Side-chain swaps in an antibody Fv modelled against PilZ

The starting design was an antibody Fv that sat against a helix and neighbouring loops of the pilus assembly protein PilZ from Sphingobium indicum. All structures and effects described here were computed, not measured.

Target, possibly one domain of the protein: MRHPAQFRTSTLKEPVMLVDLSSAGCRIETTGIHLAEGQRVVVRPQGFEGLCATVIWSDYGAAGLAFETPLYQPLVDHLCRLSNIAAEMTEIAA

Starting design: VH: EVQLVESGGGLVQPGGSLRLSCAASEFTFSSYYMSWVRQAPGKGLEWVSVIFTGGTALYADSVKGRFTISRDNSKNTLYLQMNSLRAEDTGVYYCARINGNSLDYWGQGTLVTVSS VL: DIQMTQSPSSLSASVGDRVTITCQASQDISKYLNWYQQKPGKAPKLLIFDATKLQTGVPSRFSASGSGTDFTFTISSLQPEDIATYYCHQANVSPETFGQGTRLEIK

Predicted starting complex, target first:
């Protein structure tokens, strides 16, 4: 899955790519943001609301996040389907 | 105790419109996803729509393009705008609160009858 | 879309009987299945969530088990107030879907 998102901390707001999603957490791809393990963050998938999460691991260019509350499962399904449609349209246009 | 009270049902001709309301109380409405579920007379339950806290909505195929779910968090009210009504839309419409992955509280329902 | 099939469609039992209702999903829905009770003329009431968990305030004679595609709902000792229609409900994917219902009557 690849879905555009907005990432926020107390000090920054950046576009990121949401690349894995489950009810328990997600993985984001960034342009080199450094994040501390345990840091509280917000991820807002494009077309949806902000999701509160905690950084589980971080590397320059990627981070693994855990949601503070498990997501509603039909929402996870919906976002995954939107990402598949967006990826298909991008491949066709290229 | 959580309370959900639907209103706005009634008799309408095919092709007509109705707007249902669901007044919510005794919980922080703005923090919960909300759903509409309907039941045709003598039949089972059918999921109609869900609205998330930010206003994103999903619909059953049978109502997509005709029904619009909305919410006003300042008024603690959920709405269902029903346009281009058909006879098969006849039934009792329940609003329900989503908690986790279930519908933990339901209103009493409001009857919609679509008949010539 | 995920089809939910309940068995039986109706059933008659005596007070004190053990009652079992099954629900089968057309696809794997993990544990995202709920059970509701609807008494005549009333709104549905949540009894069981996440396949096995008893909602607060629901009597302990109600229980459920299963995961994946096959789910079971049980009333260990049927009471007169349990006359109702029971529905299973999958909340794994949209559109969410209900079983056709099981009508329970007392002999």
């Amino acid at each position: 899955m690849r879905h555009p998102a907005q990432f926020r901390t107390s000090t920054l707001k950046e576009p990121v790519m949401l690349v894995d999603l489950s009810s328990a957490g997600c993985r984001i791809e960034t342009t080199g943001i450094h994040l501390a393990e345990g840091q509280r963050v917000v991820v807002r998938p494009q077309g949806f609301e902000g999701l509160c999460a905690t950084v589980i691991w971080s590397d320059y260019g990627a981070a693994g996040l855990a949601f503070e509350t498990p997501l509603y499962q039909p929402l996870v399904d919906h976002l995954c389907r939107l990402s598949n449609i967006a990826a298909e349209m991008t491949e066709i246009a290229a | 105790e959580v309370q959900l009270v639907e209103s706005g049902g009634g008799l309408v001709q095919p092709g007509g419109s109705l707007r249902l309301s669901c007044a919510a109380s005794e919980f922080t409405f703005s923090s919960y996803y909300m759903s509409w579920v309907r039941q045709a007379p003598g039949k089972g339950l059918e999921w109609v729509s869900v609205i998330f806290t930010g206003g994103t909505a999903l619909y059953a195929d049978s109502v997509k393009g005709r029904f619009t779910i909305s919410r006003d968090n300042s008024k603690n009210t959920l709405y269902l705008q029903m346009n281009s009504l058909r006879a098969e839309d006849t039934g009792v419409y329940y609003c329900a609160r989503i908690n986790g992955n279930s519908l933990d509280y339901w209103g009493q329902g409001t009857l919609v009858t679509v008949s010539s | 879309d995920i089809q939910m099939t309940q068995s039986p469609s109706s059933l008659s039992a005596s007070v004190g009987d053990r009652v079992t209702i099954t629900c089968q999903a057309s696809q794997d829905i993990s544990k995202y299945l709920n059970w509701y009770q609807q008494k005549p003329g009333k709104a549905p009431k949540l009894l069981i969530f996440d396949a096995t968990k008893l909602q607060t305030g629901v009597p302990s004679r109600f229980s459920a088990s299963g995961s994946g595609t096959d789910f079971t709902f049980t009333i260990s000792s049927l009471q007169p107030e349990d006359i109702a229609t029971y529905y299973c409900h999958q909340a794994n994917v949209s559109p969410e879907t209900f079983g056709q219902g099981t009508r329970l009557e007392i002999k």

Numbering runs sequentially along each chain. Heavy Y33, F52 and I98 gathered around target Y72, with F52 also reaching target F48 and L75. In CDR-H2, heavy T53 and the backbone of heavy G54 hydrogen-bonded to target E49, while heavy T56 rested on target F48 and heavy L58 on target H78. Heavy N101 and light Y32 hydrogen-bonded to target Q73. In CDR-L3, light V93 lay against target D77, the light S94 backbone bonded to target R81, and light E96 bonded to target Y72 beside P74. Each step was compared with the best design so far, called the template.

Step 1. Heavy T53L + light N92V came out ahead in the prediction. Heavy L53 replaced a hydrogen bond to target E49 with nonpolar contact, while heavy Y33 gained both a hydrogen bond and close contact with that glutamate. Heavy N101 also settled against target Q73. Light 92 only grazed the target before and after, so the rearrangement around E49 seemed the likelier cause, though neither swap was tested alone. Both entered the template.

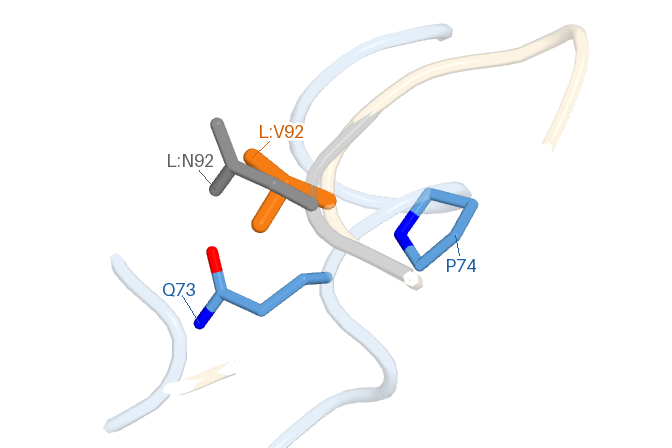
Light N92V near target Q73 and P74, with the old side chain gray, the new one orange and target residues blue. In every panel, a dashed line is a polar contact in that particular model; the discussion ignores those that don't recur across predictions.

Step 2. Heavy Y33D + light V92Y was far less likely to bind, by the model, and was dropped. Heavy Y33 had touched target E49, Y72 and L75, whereas the variant could not be placed reliably. Aspartate removed a broad ring and would have put negative charge near E49. That was a plausible cause, but the tyrosine at light 92 may have contributed.

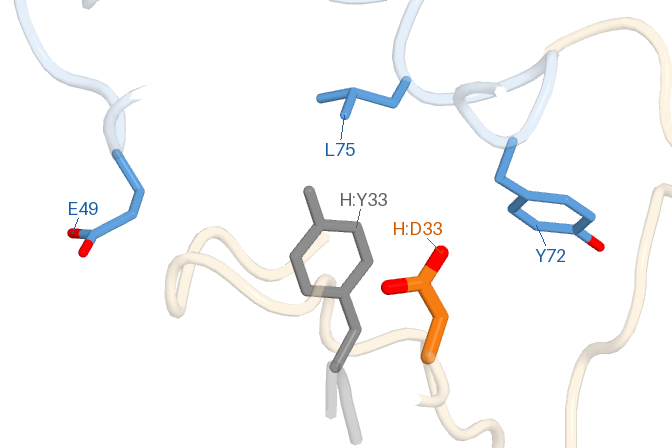
Heavy Y33D with target E49, Y72 and L75.

Step 3. With heavy L53H + light Y32F, computed binding went down and the template stayed. Light F32 still leaned on target Q73 but lacked the hydroxyl to hydrogen-bond with it. Heavy H53 traded leucine's contact with target E49 for a backbone hydrogen bond, and heavy T56 lost a bond that the template made to the target G47 backbone. Either swap could have been responsible.

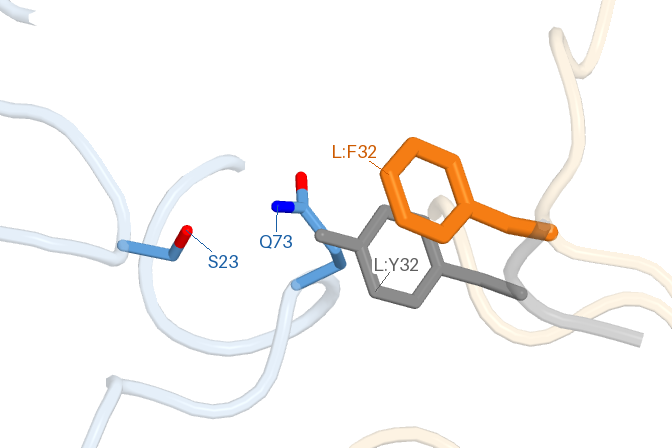
Light Y32F with target S23 and Q73.

Step 4. Heavy N101L was expected to hurt badly and was discarded. The asparagine in CDR-H3 had lain against target Q73 and hydrogen-bonded to its backbone. With leucine, no dependable binding arrangement emerged. Leucine is similar in size but its side chain cannot hydrogen-bond, so this lone swap suggested that the polar amide mattered.

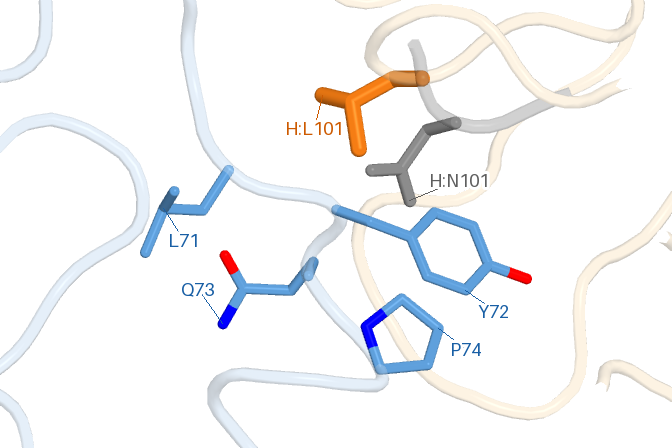
Heavy N101L with target L71, Y72, Q73 and P74.

Step 5. Heavy F52V + light V92W left computed binding about level, so the template stood. The smaller heavy V52 kept target F48 and L75 but lost Y72, which heavy V50 picked up. Light W92 pressed against target Q73, while light Y32 lost its hydrogen bond there and heavy N101 its close packing. Gains and losses may have cancelled.

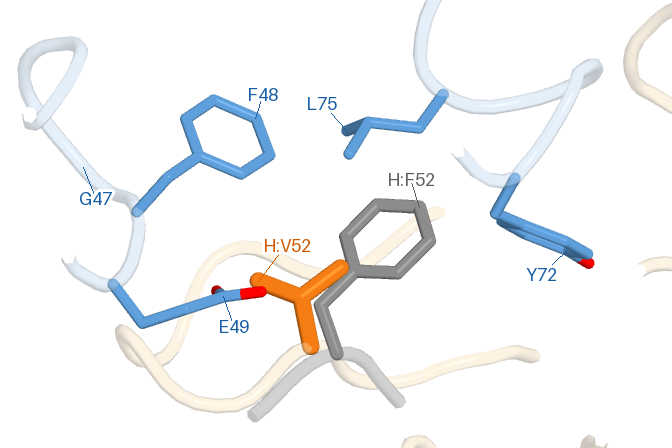
Heavy F52V with target G47, F48, E49, Y72 and L75.

Step 6. Light A91Y was predicted to bind more weakly and was not kept. Both alanine and tyrosine merely brushed target Q73 and P74, so the large ring added no useful contact. The contacts did not explain the decline.

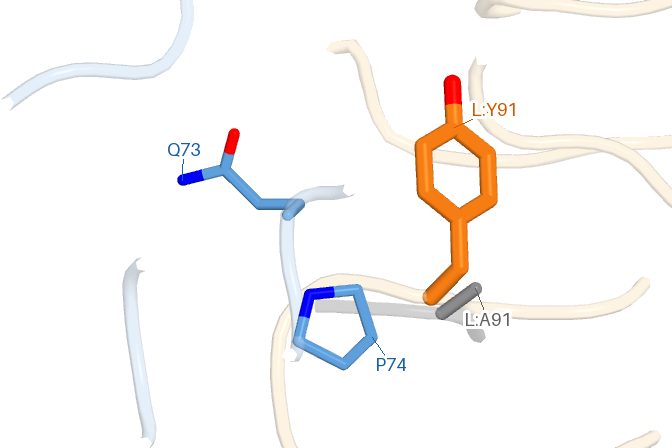
Light A91Y beside target Q73 and P74.

Step 7. Heavy L58Q + light V93R came out behind in the prediction, leaving the template unchanged. Light R93 kept valine's contact with target D77 and added a salt bridge, and light Y32 gained a hydrogen bond to target S23. Heavy Q58 hydrogen-bonded to target H78 where leucine had rested against it. Losing that nonpolar contact may have outweighed the new polar ones, which must compete with water.

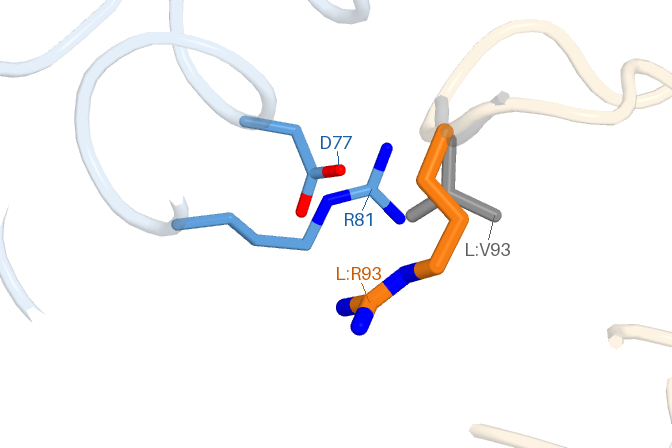
Light V93R with target D77 and R81.

Step 8. Heavy L58N + light V93E was less likely to bind, by the model, and was set aside. Heavy N58 kept contact with target H78 and added a hydrogen bond, and heavy F52 reached H78 too. Light E93 formed a salt bridge with target R81 but, like valine, lay against the negative D77. Repulsion there, or a second polar replacement for heavy L58, could have explained the result.

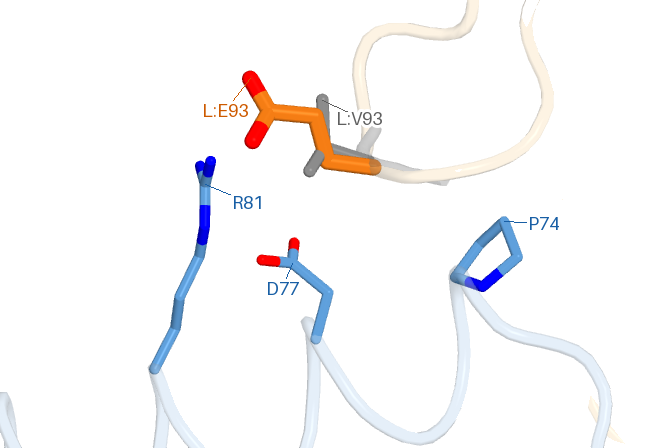
Light V93E with target P74, D77 and R81.

Step 9. Computed binding fell with heavy I98L + heavy N99R, and neither was retained. Heavy L98 still met target Y72, while heavy R99 just skimmed target T69 from a position that had made no steady contact. Heavy V50 gained target Y72, and heavy N101 bonded to the target L71 backbone. However, heavy T56 left target G47 and F48 for H78, which heavy L58 lost. This shift in CDR-H2 may have been the cost.

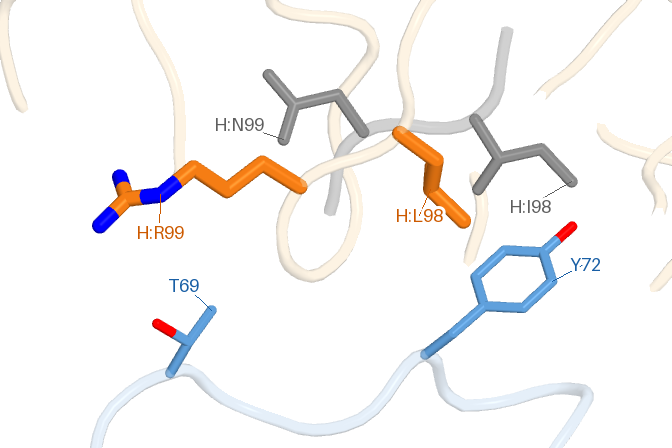
Heavy I98L + heavy N99R with target T69 and Y72.

Step 10. Heavy L58Y + light V92Y came out far behind in the prediction and was rejected. The model found no convincing placement for it. Tyrosine may have fitted poorly where heavy L58 met target H78. Light V92Y had also featured in step 2, making it suspect, although the tryptophan in step 5 argued against bulk alone as the explanation.

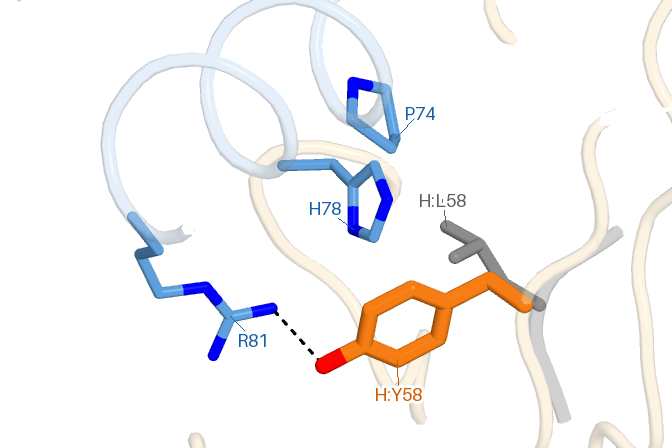
Heavy L58Y with target P74, H78 and R81.

Step 11. Heavy G54N + heavy G100K made little predicted difference, and the template held. Heavy N54 preserved the backbone bond to target E49, touched target F48 and bonded to the target G47 backbone. Heavy T56 lost its own bond to G47, so that interaction apparently just changed hands. Heavy K100 made no lasting contact where glycine had grazed target Y72.

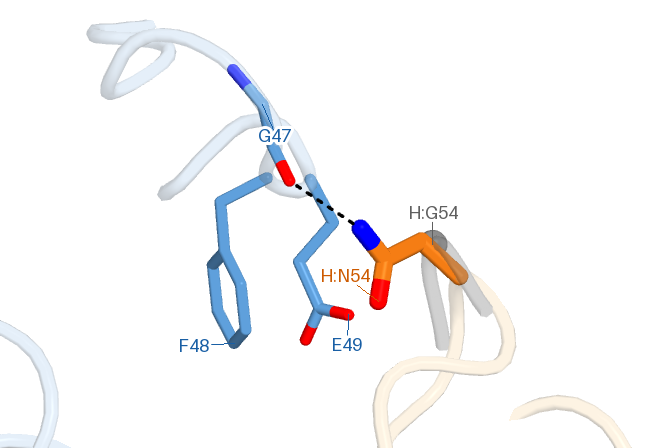
Heavy G54N with target G47, F48 and E49.

Step 12. Light V92N + light V93R was predicted to bind more tightly and became the template. Light 92 returned to asparagine, still with only faint contact, and heavy N101 lost its packing against target Q73. Light R93 again lay along target D77 and added a salt bridge. Unlike in step 7, heavy L58 was intact, which cast suspicion on the earlier glutamine, though the restored asparagine could also have helped.

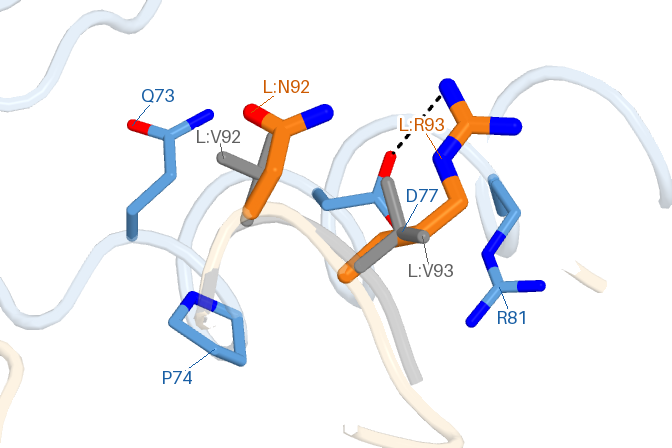
Light V92N + light V93R with target Q73, P74, D77 and R81.

Step 13. Light N92K + light E96G was expected to hurt and was not adopted. Light K92 turned a marginal contact into a salt bridge with target D77. Light G96, however, gave up glutamate's hydrogen bond to target Y72 and its contact with target P74. Those losses probably outweighed another positive charge at an aspartate that already had a partner.

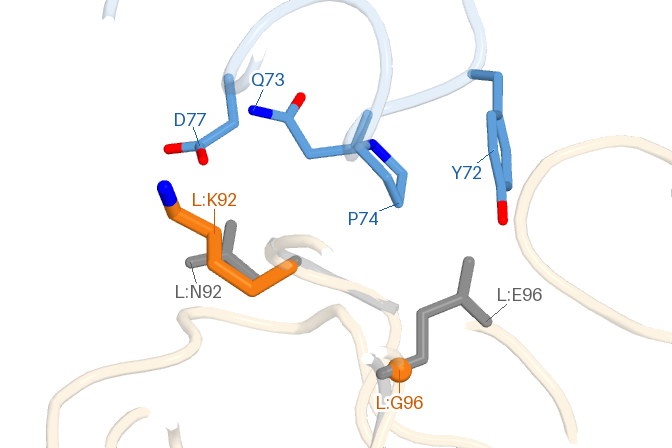
Light N92K + light E96G with target Y72, Q73, P74 and D77.

Step 14. Heavy G54K + light R93A finished roughly even in the prediction, so the template remained. Light A93 still touched target D77 but lost the salt bridge. Heavy K54 lay against target E49 instead of bonding to it through the backbone, and heavy V50 gained target Y72. Either the salt bridge was worth little or the new contacts compensated.

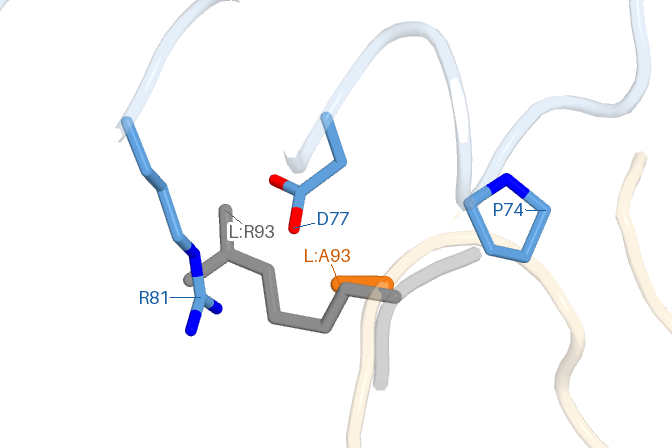
Light R93A with target P74, D77 and R81.

Step 15. With heavy G54A, computed binding went up, and the swap joined the template. The backbone bond to target E49 disappeared, but the new methyl group met target F48. A small nonpolar contact seemed to suit this spot, and alanine may also have steadied the loop.

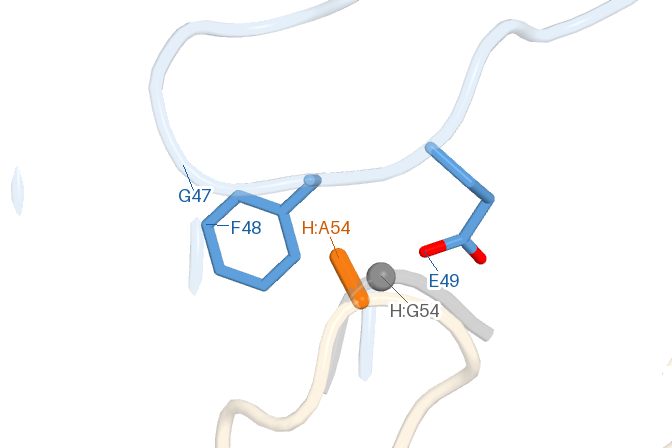
Heavy G54A with target G47, F48 and E49.

That design was the best overall, carrying heavy T53L + heavy G54A + light V93R. It was far more likely to bind than the start, by the model, although its predicted interface was only moderately certain.

Final design: VH: EVQLVESGGGLVQPGGSLRLSCAASEFTFSSYYMSWVRQAPGKGLEWVSVIFLAGTALYADSVKGRFTISRDNSKNTLYLQMNSLRAEDTGVYYCARINGNSLDYWGQGTLVTVSS VL: DIQMTQSPSSLSASVGDRVTITCQASQDISKYLNWYQQKPGKAPKLLIFDATKLQTGVPSRFSASGSGTDFTFTISSLQPEDIATYYCHQANRSPETFGQGTRLEIK

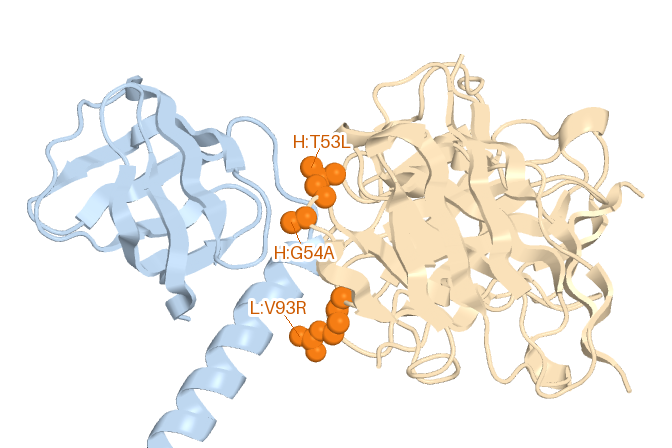
The whole final complex, with the target pale blue, the binder pale orange and side chains that differ from the start as orange spheres.

For this target, the predictions favored nonpolar cover over target F48, Y72 and L75, supplied by heavy Y33, V50, F52, A54 and I98. They also favored leucine at heavy 53 and 58, beside target E49 and H78. Hydrogen-bonding side chains belonged at heavy Y33 for target E49, heavy T56 for the target G47 backbone, light E96 for target Y72, and heavy N101 and light Y32 for target Q73, which light N92 also bonded in the final model. Arginine at light 93 suited target D77, though it lay near the positive R81 and its own contribution was uncertain.

The clearest swaps to avoid were leucine at heavy 101 and tyrosine at light 91. Evidence from paired swaps also weighed against aspartate at heavy 33, replacing heavy L58, tyrosine at light 92, glutamate at light 93, and removing the polar groups of light Y32 or E96.